A minibinder against the Fe2OG dioxygenase domain of a zebrafish protein

The binder covered a mostly hydrophobic stretch of beta strands, bordered by histidines and charged side chains, on the Fe2OG dioxygenase domain of 2-oxoglutarate and iron-dependent oxygenase domain-containing protein 2 from Danio rerio. All structures and outcomes described here were computed, and none was measured.

Target sequence: DSHKAFVVKYDMHEDLNLSYHYDNSEVTLNVSLGKDFTEGNLFFGDMRQVPLSETECVEVEHRVTEGLLHRGQHMHGALSISSGTRWNLIIWMRA

Starting binder, 74 residues: GPAFALAFDAARGTLRVYQVDPDGTVRRDDPIVIDLAALAAGDVDPYARLRDAFLASLERDGDPTLRLFREDAQ

Structure prediction before any mutation:
Amino acid sequence: DSHKAFVVKYDMHEDLNLSYHYDNSEVTLNVSLGKDFTEGNLFFGDMRQVPLSETECVEVEHRVTEGLLHRGQHMHGALSISSGTRWNLIIWMRA
Amino acid sequence: GPAFALAFDAARGTLRVYQVDPDGTVRRDDPIVIDLAALAAGDVDPYARLRDAFLASLERDGDPTLRLFREDAQ
């Protein structure tokens, strides 16, 4: 199976964030399903092969209903939410 | 302007992704439809189409790998 779709949940009583990583995909679509949370910006660095010491990460606000398309090997993560519950739909597109 | 437009139909569990031409025209007649409810969908083409369209947009625009777009279609 080359493609996968799944939902990620962040909750004050469970997982709050997601560490700097890359996806097992060629291209990822990340849809913000929202909806009652604060903080939790995504952050993107460089492609997987670029050393962290040479990387400047950029925070990206991911508003409810917005989709983000990015290369799977583009390193990224999610900063901690400060309240509420956050849902994201993730689609990995791969050969 | 954005290279893609996204419409999410929660009731049907589908995402429709439309390509947007450089002049801003949304290709509404040729949606890439992803059925979120189907376990193995069976049809790999929609995923492959979106992947290829995104990679082509990177080559055309020369921009980095991150693209943002908002739901603005039905």

At the start, the binder's helix laid Tyr47, Leu50, Arg51, Phe54 and Leu55 across a patch that included target Val27, Leu69, Ile91 and Met93. Its fourth strand formed backbone hydrogen bonds with target Gly67 and Leu69, while its first strand reached target Val31, Leu33 and Leu69. Each variant was made from the best design so far, called the reference, and compared with it.

1. L50H, in the helix, came out behind in the prediction. Leu50 had rested against target Leu69 and Met93, and with histidine the binder could not be placed reliably. A polar ring probably suited this hydrophobic patch poorly. The starting design remained the reference.

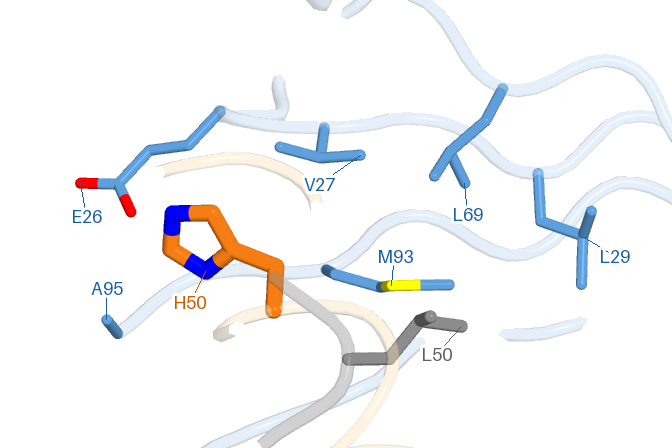
L50H, with the old side chain in gray, the new one in orange, and target residues including Leu69 and Met93 in blue. Only one of the repeated predictions is pictured each time, with dashes for its possible hydrogen bonds; the text follows the consensus of the predictions, so the two can differ.

2. V44T, early in the helix, was a predicted gain and became the reference. Both side chains lay against target His3. Binder Leu39 now met His3 too, while Ile34 left target Ile91 and Thr65 lost its hydrogen bond to target His74. Threonine keeps valine's shape and adds a hydroxyl, which may have suited this polar edge of the site.

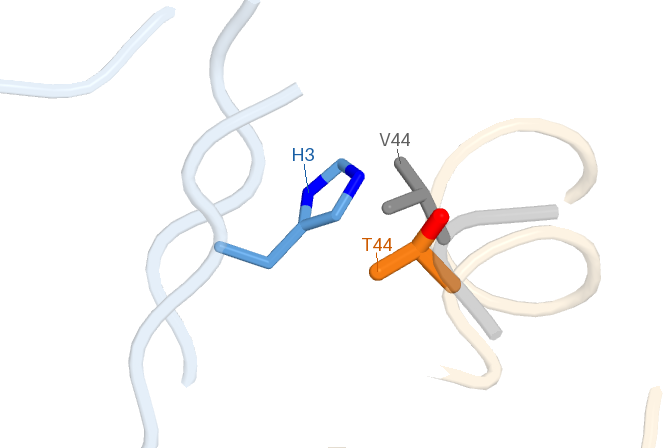
V44T beside target His3.

3. Y47M, in the helix, left the prediction about level and was not kept. Methionine reached the same target residues as tyrosine, His3, Ile91 and Met93, although binder Leu39 drew away from target His3 and Lys4. A flexible hydrophobic chain apparently could stand in for the ring.

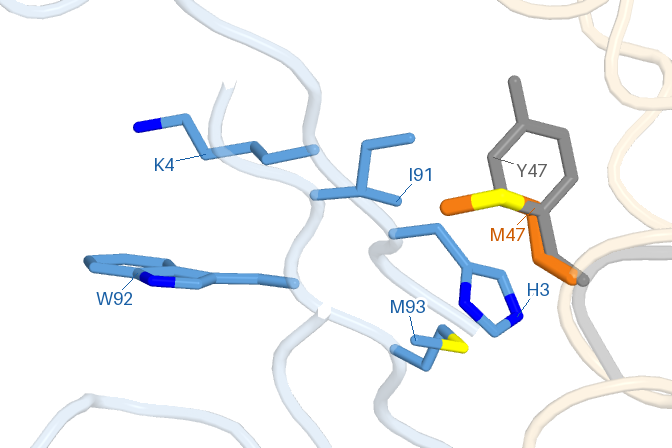
Y47M with target His3, Ile91 and Met93.

4. L36A and E71R in loops, together with L50F in the helix, were computed to be strongly unfavorable and were dropped. Leu36 had touched target Leu89, Leu50 had met target Leu69 and Met93, and Glu71 had hydrogen bonded to target Thr65. The variant had no dependable placement. Lost hydrophobic surface, crowding under the helix or the charge reversal could each have contributed.

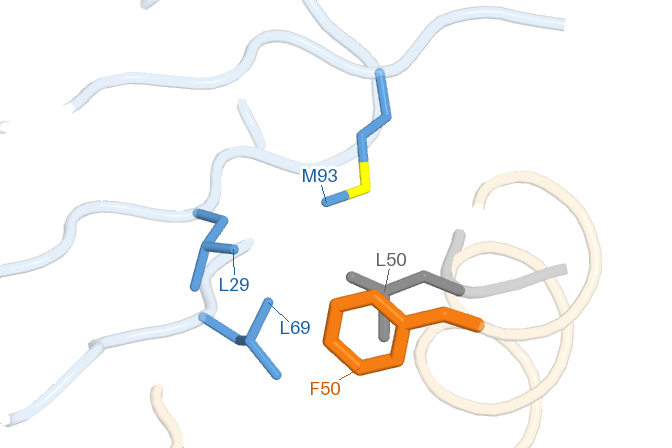
L50F among target Leu29, Leu69 and Met93.

5. F69R, in the fourth strand, came out ahead in the prediction and was carried forward. Phe69 had contacted target Leu29, Gly67 and Leu69, with a backbone hydrogen bond to Gly67, whereas arginine made no lasting contact. Binder Pro64 gained a backbone hydrogen bond with target Arg71 and contact with target His74, and binder Leu15 reached target Leu89. Binder Leu66 left target Leu68 and now held the backbone bond to target Leu69 that Arg67 had made at the start. The gain may therefore have come from a shift in how the strand paired.

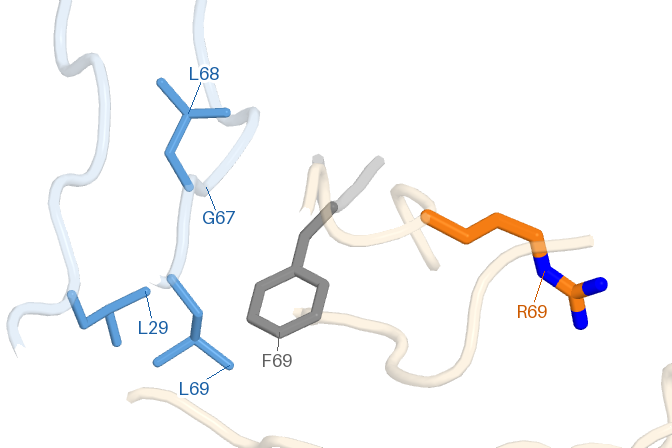
F69R with target Leu29, Gly67, Leu68 and Leu69.

6. Y47N and R51V in the helix, with T65H in the loop before the fourth strand, gave a large predicted loss. Tyr47 had covered target His3, Ile91 and Met93, Arg51 had formed a salt bridge with target Glu26, and Thr65 in this reference had hydrogen bonded to target His74. No reliable arrangement of the complex emerged, and the loss could not be assigned to any one mutation. The reference stood.

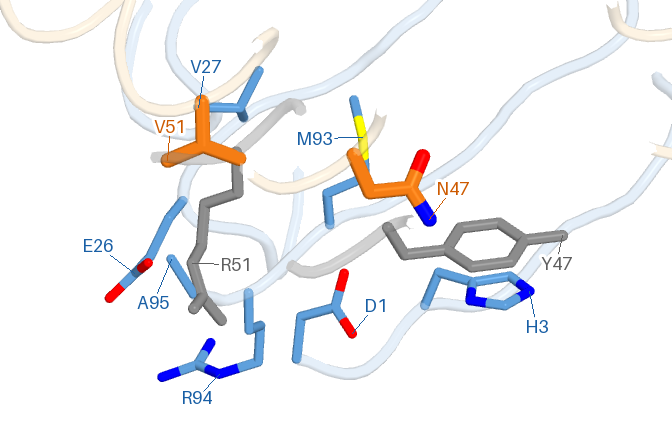
R51V and Y47N near target His3, Glu26, Val27 and Met93.

7. F54Y, in the helix, fell far behind in the prediction. Tyrosine met the same target residues as phenylalanine, Val27, Leu69, His70 and Arg71, but the backbone bond between binder Pro64 and target Arg71 disappeared. The added hydroxyl may have been hard to accommodate and disturbed the neighboring loop, though the contacts alone did not explain so large an effect. Phe54 stayed.

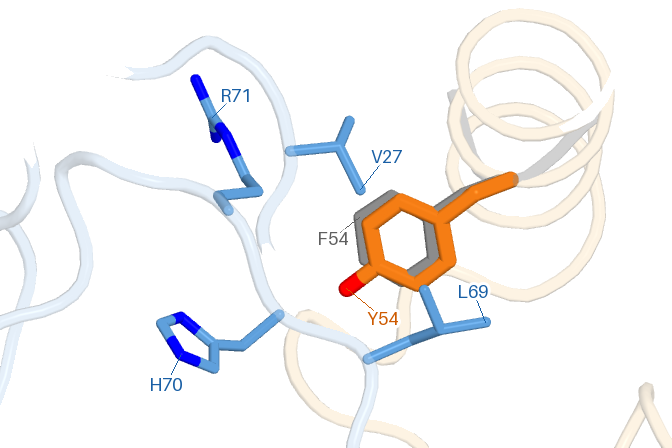
F54Y amid target Val27, Leu69, His70 and Arg71.

8. D21G and P64V in loops, combined with F54D in the helix, were a large predicted loss and were set aside. Asp21 had made no regular target contact, while Phe54 and Pro64 had both engaged target Arg71 and its surroundings. The binder's position became uncertain. A carboxylate facing target Val27 and Leu69 was a plausible cause, but this variant did not isolate it.

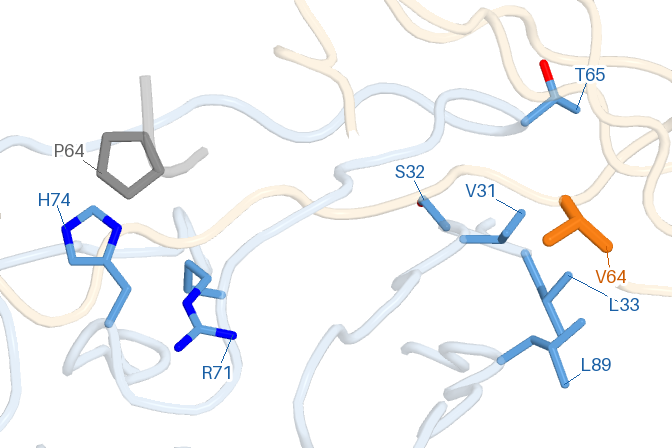
P64V, overlaid on the earlier design's pose, with target residues including Arg71 and His74.

9. L55D, in the helix, was computed to be highly unfavorable. Leucine had lain against target Val27 and Arg71, and aspartate replaced that packing with a salt bridge to Arg71. Binder Tyr47 left target Ile91 and gained target Glu26 and Ala95, while Arg51 lost its packing against Glu26. The new charge pair probably could not repay the loss of hydrophobic cover over Val27, and Leu55 was retained.

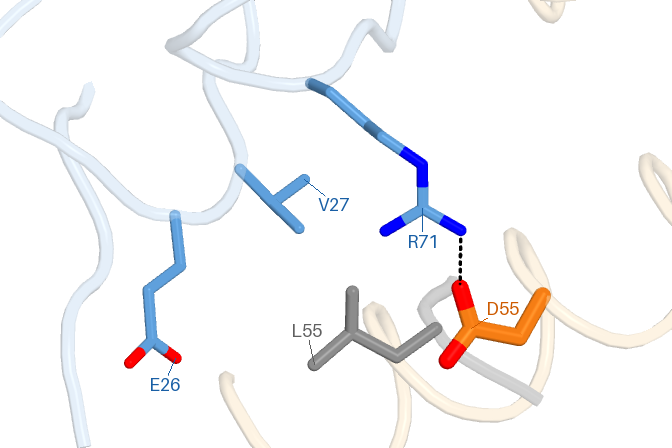
L55D beside target Glu26, Val27 and Arg71.

10. F8L in the first strand, T65V in a loop and L66K in the fourth strand together came out ahead in the prediction, giving a new reference. Leu8 only grazed target Leu33, where Phe8 had packed. Val65 kept target Phe44 and added target Leu68, giving up threonine's contact with target His70 and hydrogen bond to His74. Lys66 preserved the backbone bond to target Leu69. Binder Leu6 and Leu15 loosened from target Val31, and Leu15 from Leu89. Valine may have suited its hydrophobic neighbors, but the gain belonged to the set.

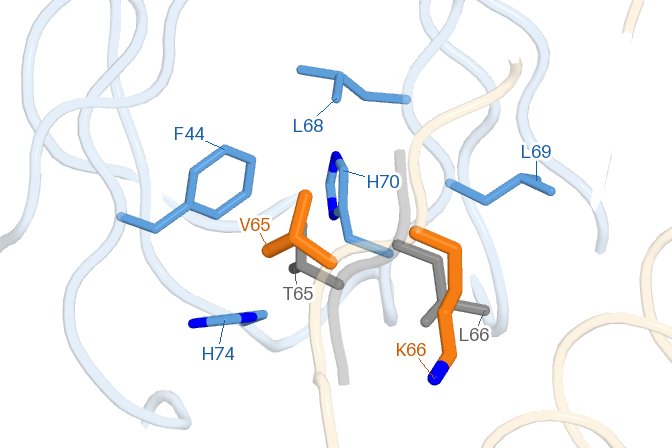
T65V and L66K with target Phe44, Leu68, Leu69, His70 and His74.

11. T44P, in the helix, produced a predicted loss and was not kept. Thr44 by now only brushed target Asp1 and His3, whereas proline sat against Asp1. Binder Leu6 and Leu36 picked up target Val31 and Leu89, respectively, and Arg51 regained its salt bridge with target Glu26. These additions did not explain the loss, which may have reflected proline's rigid backbone or the missing hydroxyl.

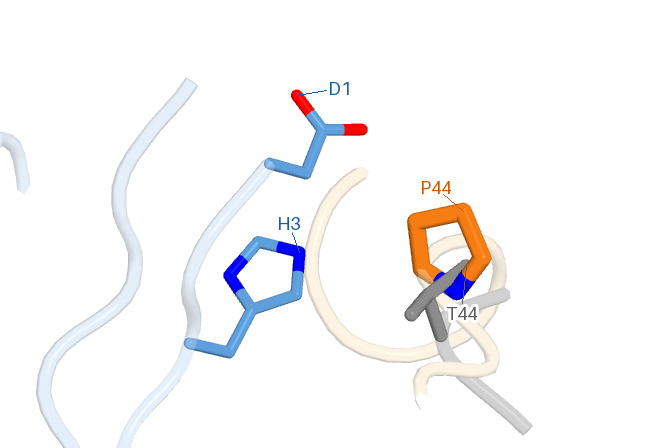
T44P near target Asp1 and His3.

12. Y47L, in the helix, made no clear difference to the prediction, so Tyr47 stayed. Leucine preserved the contacts with target His3, Ile91 and Met93. Binder Leu6, Leu15 and Thr44 settled against target Val31, Leu89 and His3, respectively. As with methionine, the aromatic ring seemed dispensable.

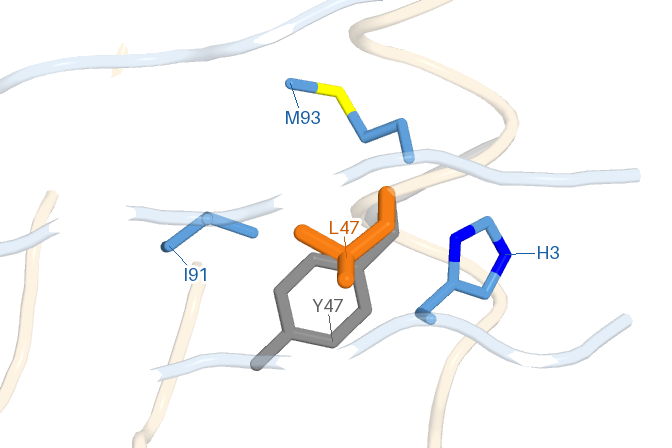
Y47L against target His3, Ile91 and Met93.

13. K66F, in the fourth strand, was computed to be unfavorable, and lysine was retained. Both residues made the same backbone hydrogen bond with target Leu69, so the contacts offered no explanation. Phenylalanine found no packing partner on the target and may simply have left hydrophobic surface exposed.

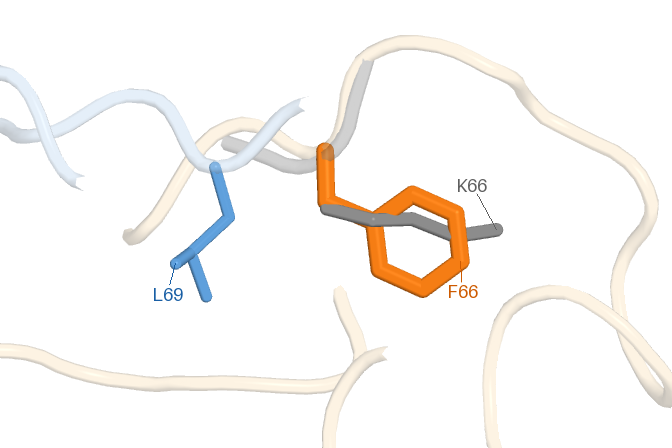
K66F alongside target Leu69.

14. L15F, in the second strand, came out about even in the prediction and was not adopted. Leucine had only skimmed target Leu29, Val31 and Leu89, while phenylalanine packed against these and Ile91. Other contacts appeared, including binder Leu6 with target Val31, but Tyr47 lost target Met93 and Val65 lost target Leu68. Filling this space may have traded packing in one region for packing in another.

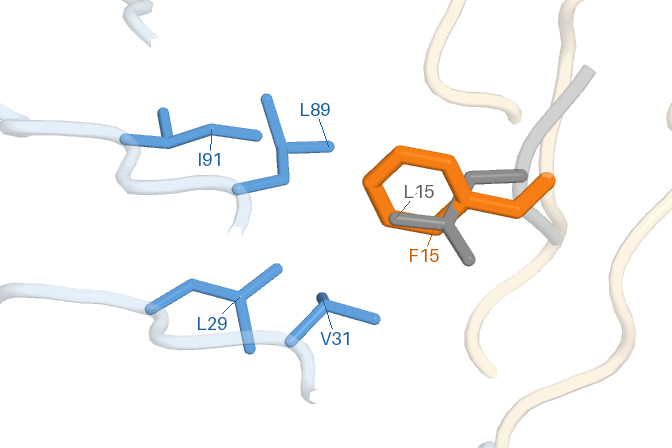
L15F with target Leu29, Val31, Leu89 and Ile91.

15. T44I, in the helix, came out behind in the prediction, leaving the reference unchanged. Isoleucine lost even threonine's light contact with target Asp1 and His3, although binder Leu36 reached target Leu89 and Arg51 paired with target Glu26. Taken with valine and proline, this suggested a preference for a small polar residue here.

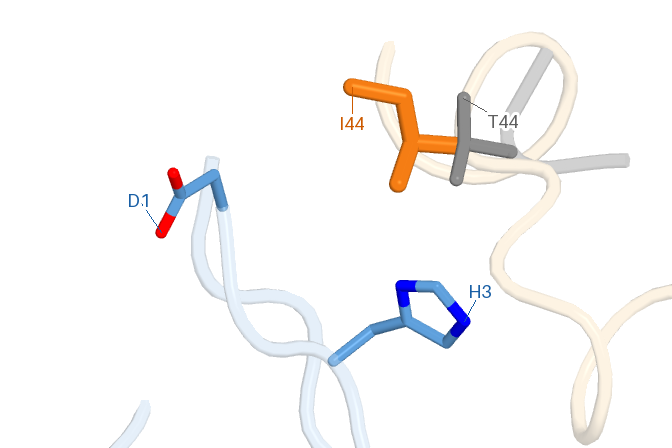
T44I near target Asp1 and His3.

16. Y47S, in the helix, was computed to be roughly neutral and was not carried forward. Serine lost target Ile91 but still touched target His3 and Met93, and it hydrogen bonded to His3. Binder Leu6, Leu36 and Thr44 gained contact with target Val31, Leu89 and His3, respectively. These changes may have offset the smaller side chain.

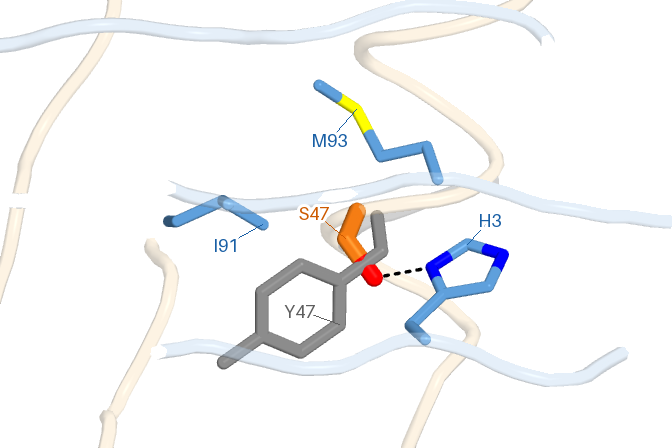
Y47S with target His3, Ile91 and Met93.

17. L6V in the first strand, R51M in the helix and K66L in the fourth strand amounted to a predicted loss and were dropped. Val6 still touched target Glu66, and Leu66 kept the backbone bond to target Leu69. Met51 preserved packing against target Glu26, Val27, Met93 and Ala95, but lacked arginine's salt bridge to target Asp1 and hydrogen bond to the backbone of target Arg94. Binder Leu15, Leu36 and Thr44 added packing elsewhere. Either the lost polar bonds or a hydrophobic residue at binder position 66 could have mattered, and L6V could not be excluded.

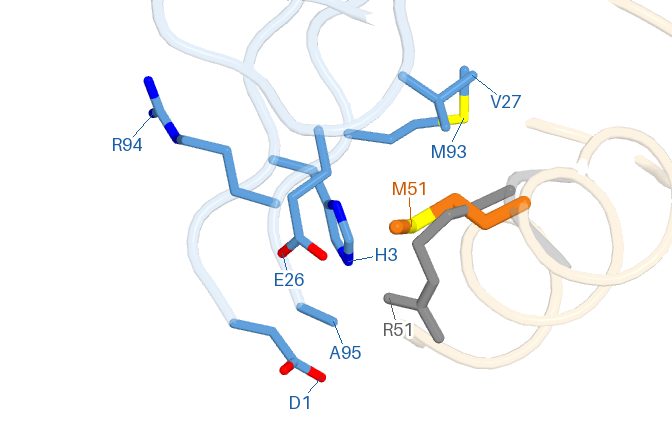
R51M among target Asp1, Glu26, Val27, Met93, Arg94 and Ala95.

The best design was variant 10, which carried F8L, V44T, T65V, L66K and F69R. It came out far ahead of the start in the prediction, with a confidently modelled interface.

Final binder: GPAFALALDAARGTLRVYQVDPDGTVRRDDPIVIDLAALAAGDTDPYARLRDAFLASLERDGDPVKRLRREDAQ

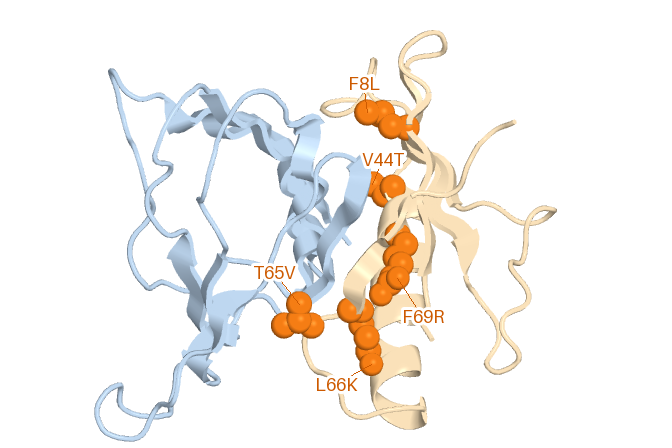
The whole final complex, with the target in pale blue, the binder in pale orange and the side chains that differ from the start as orange spheres.

The predictions favored a hydrophobic helix face over target Val27, Leu69 and Met93, supplied by binder Leu50, Phe54 and Leu55. Single polar or charged replacements at these positions all lost ground, even one that merely added a hydroxyl and one that gained a salt bridge. Beside them, Arg51 combined packing with polar bonds, though it was never changed alone. Binder position 47 tolerated tyrosine, methionine, leucine and serine, while position 44 did better with threonine than with valine, isoleucine or proline.

The favored design also paired its fourth strand with the target, through backbone bonds from binder Lys66 to target Leu69 and from binder Leu68 to target Gly67. Binder Leu68 covered target Leu29, and Val65 lay against target Phe44 and Leu68. At binder positions 66 and 69, lysine and arginine were respectively preferred to phenylalanine. Overall, the predictions favored preserving this pairing and the nonpolar center, and avoiding extra hydrophobic bulk at positions 44 and 66, where it found no target surface to cover.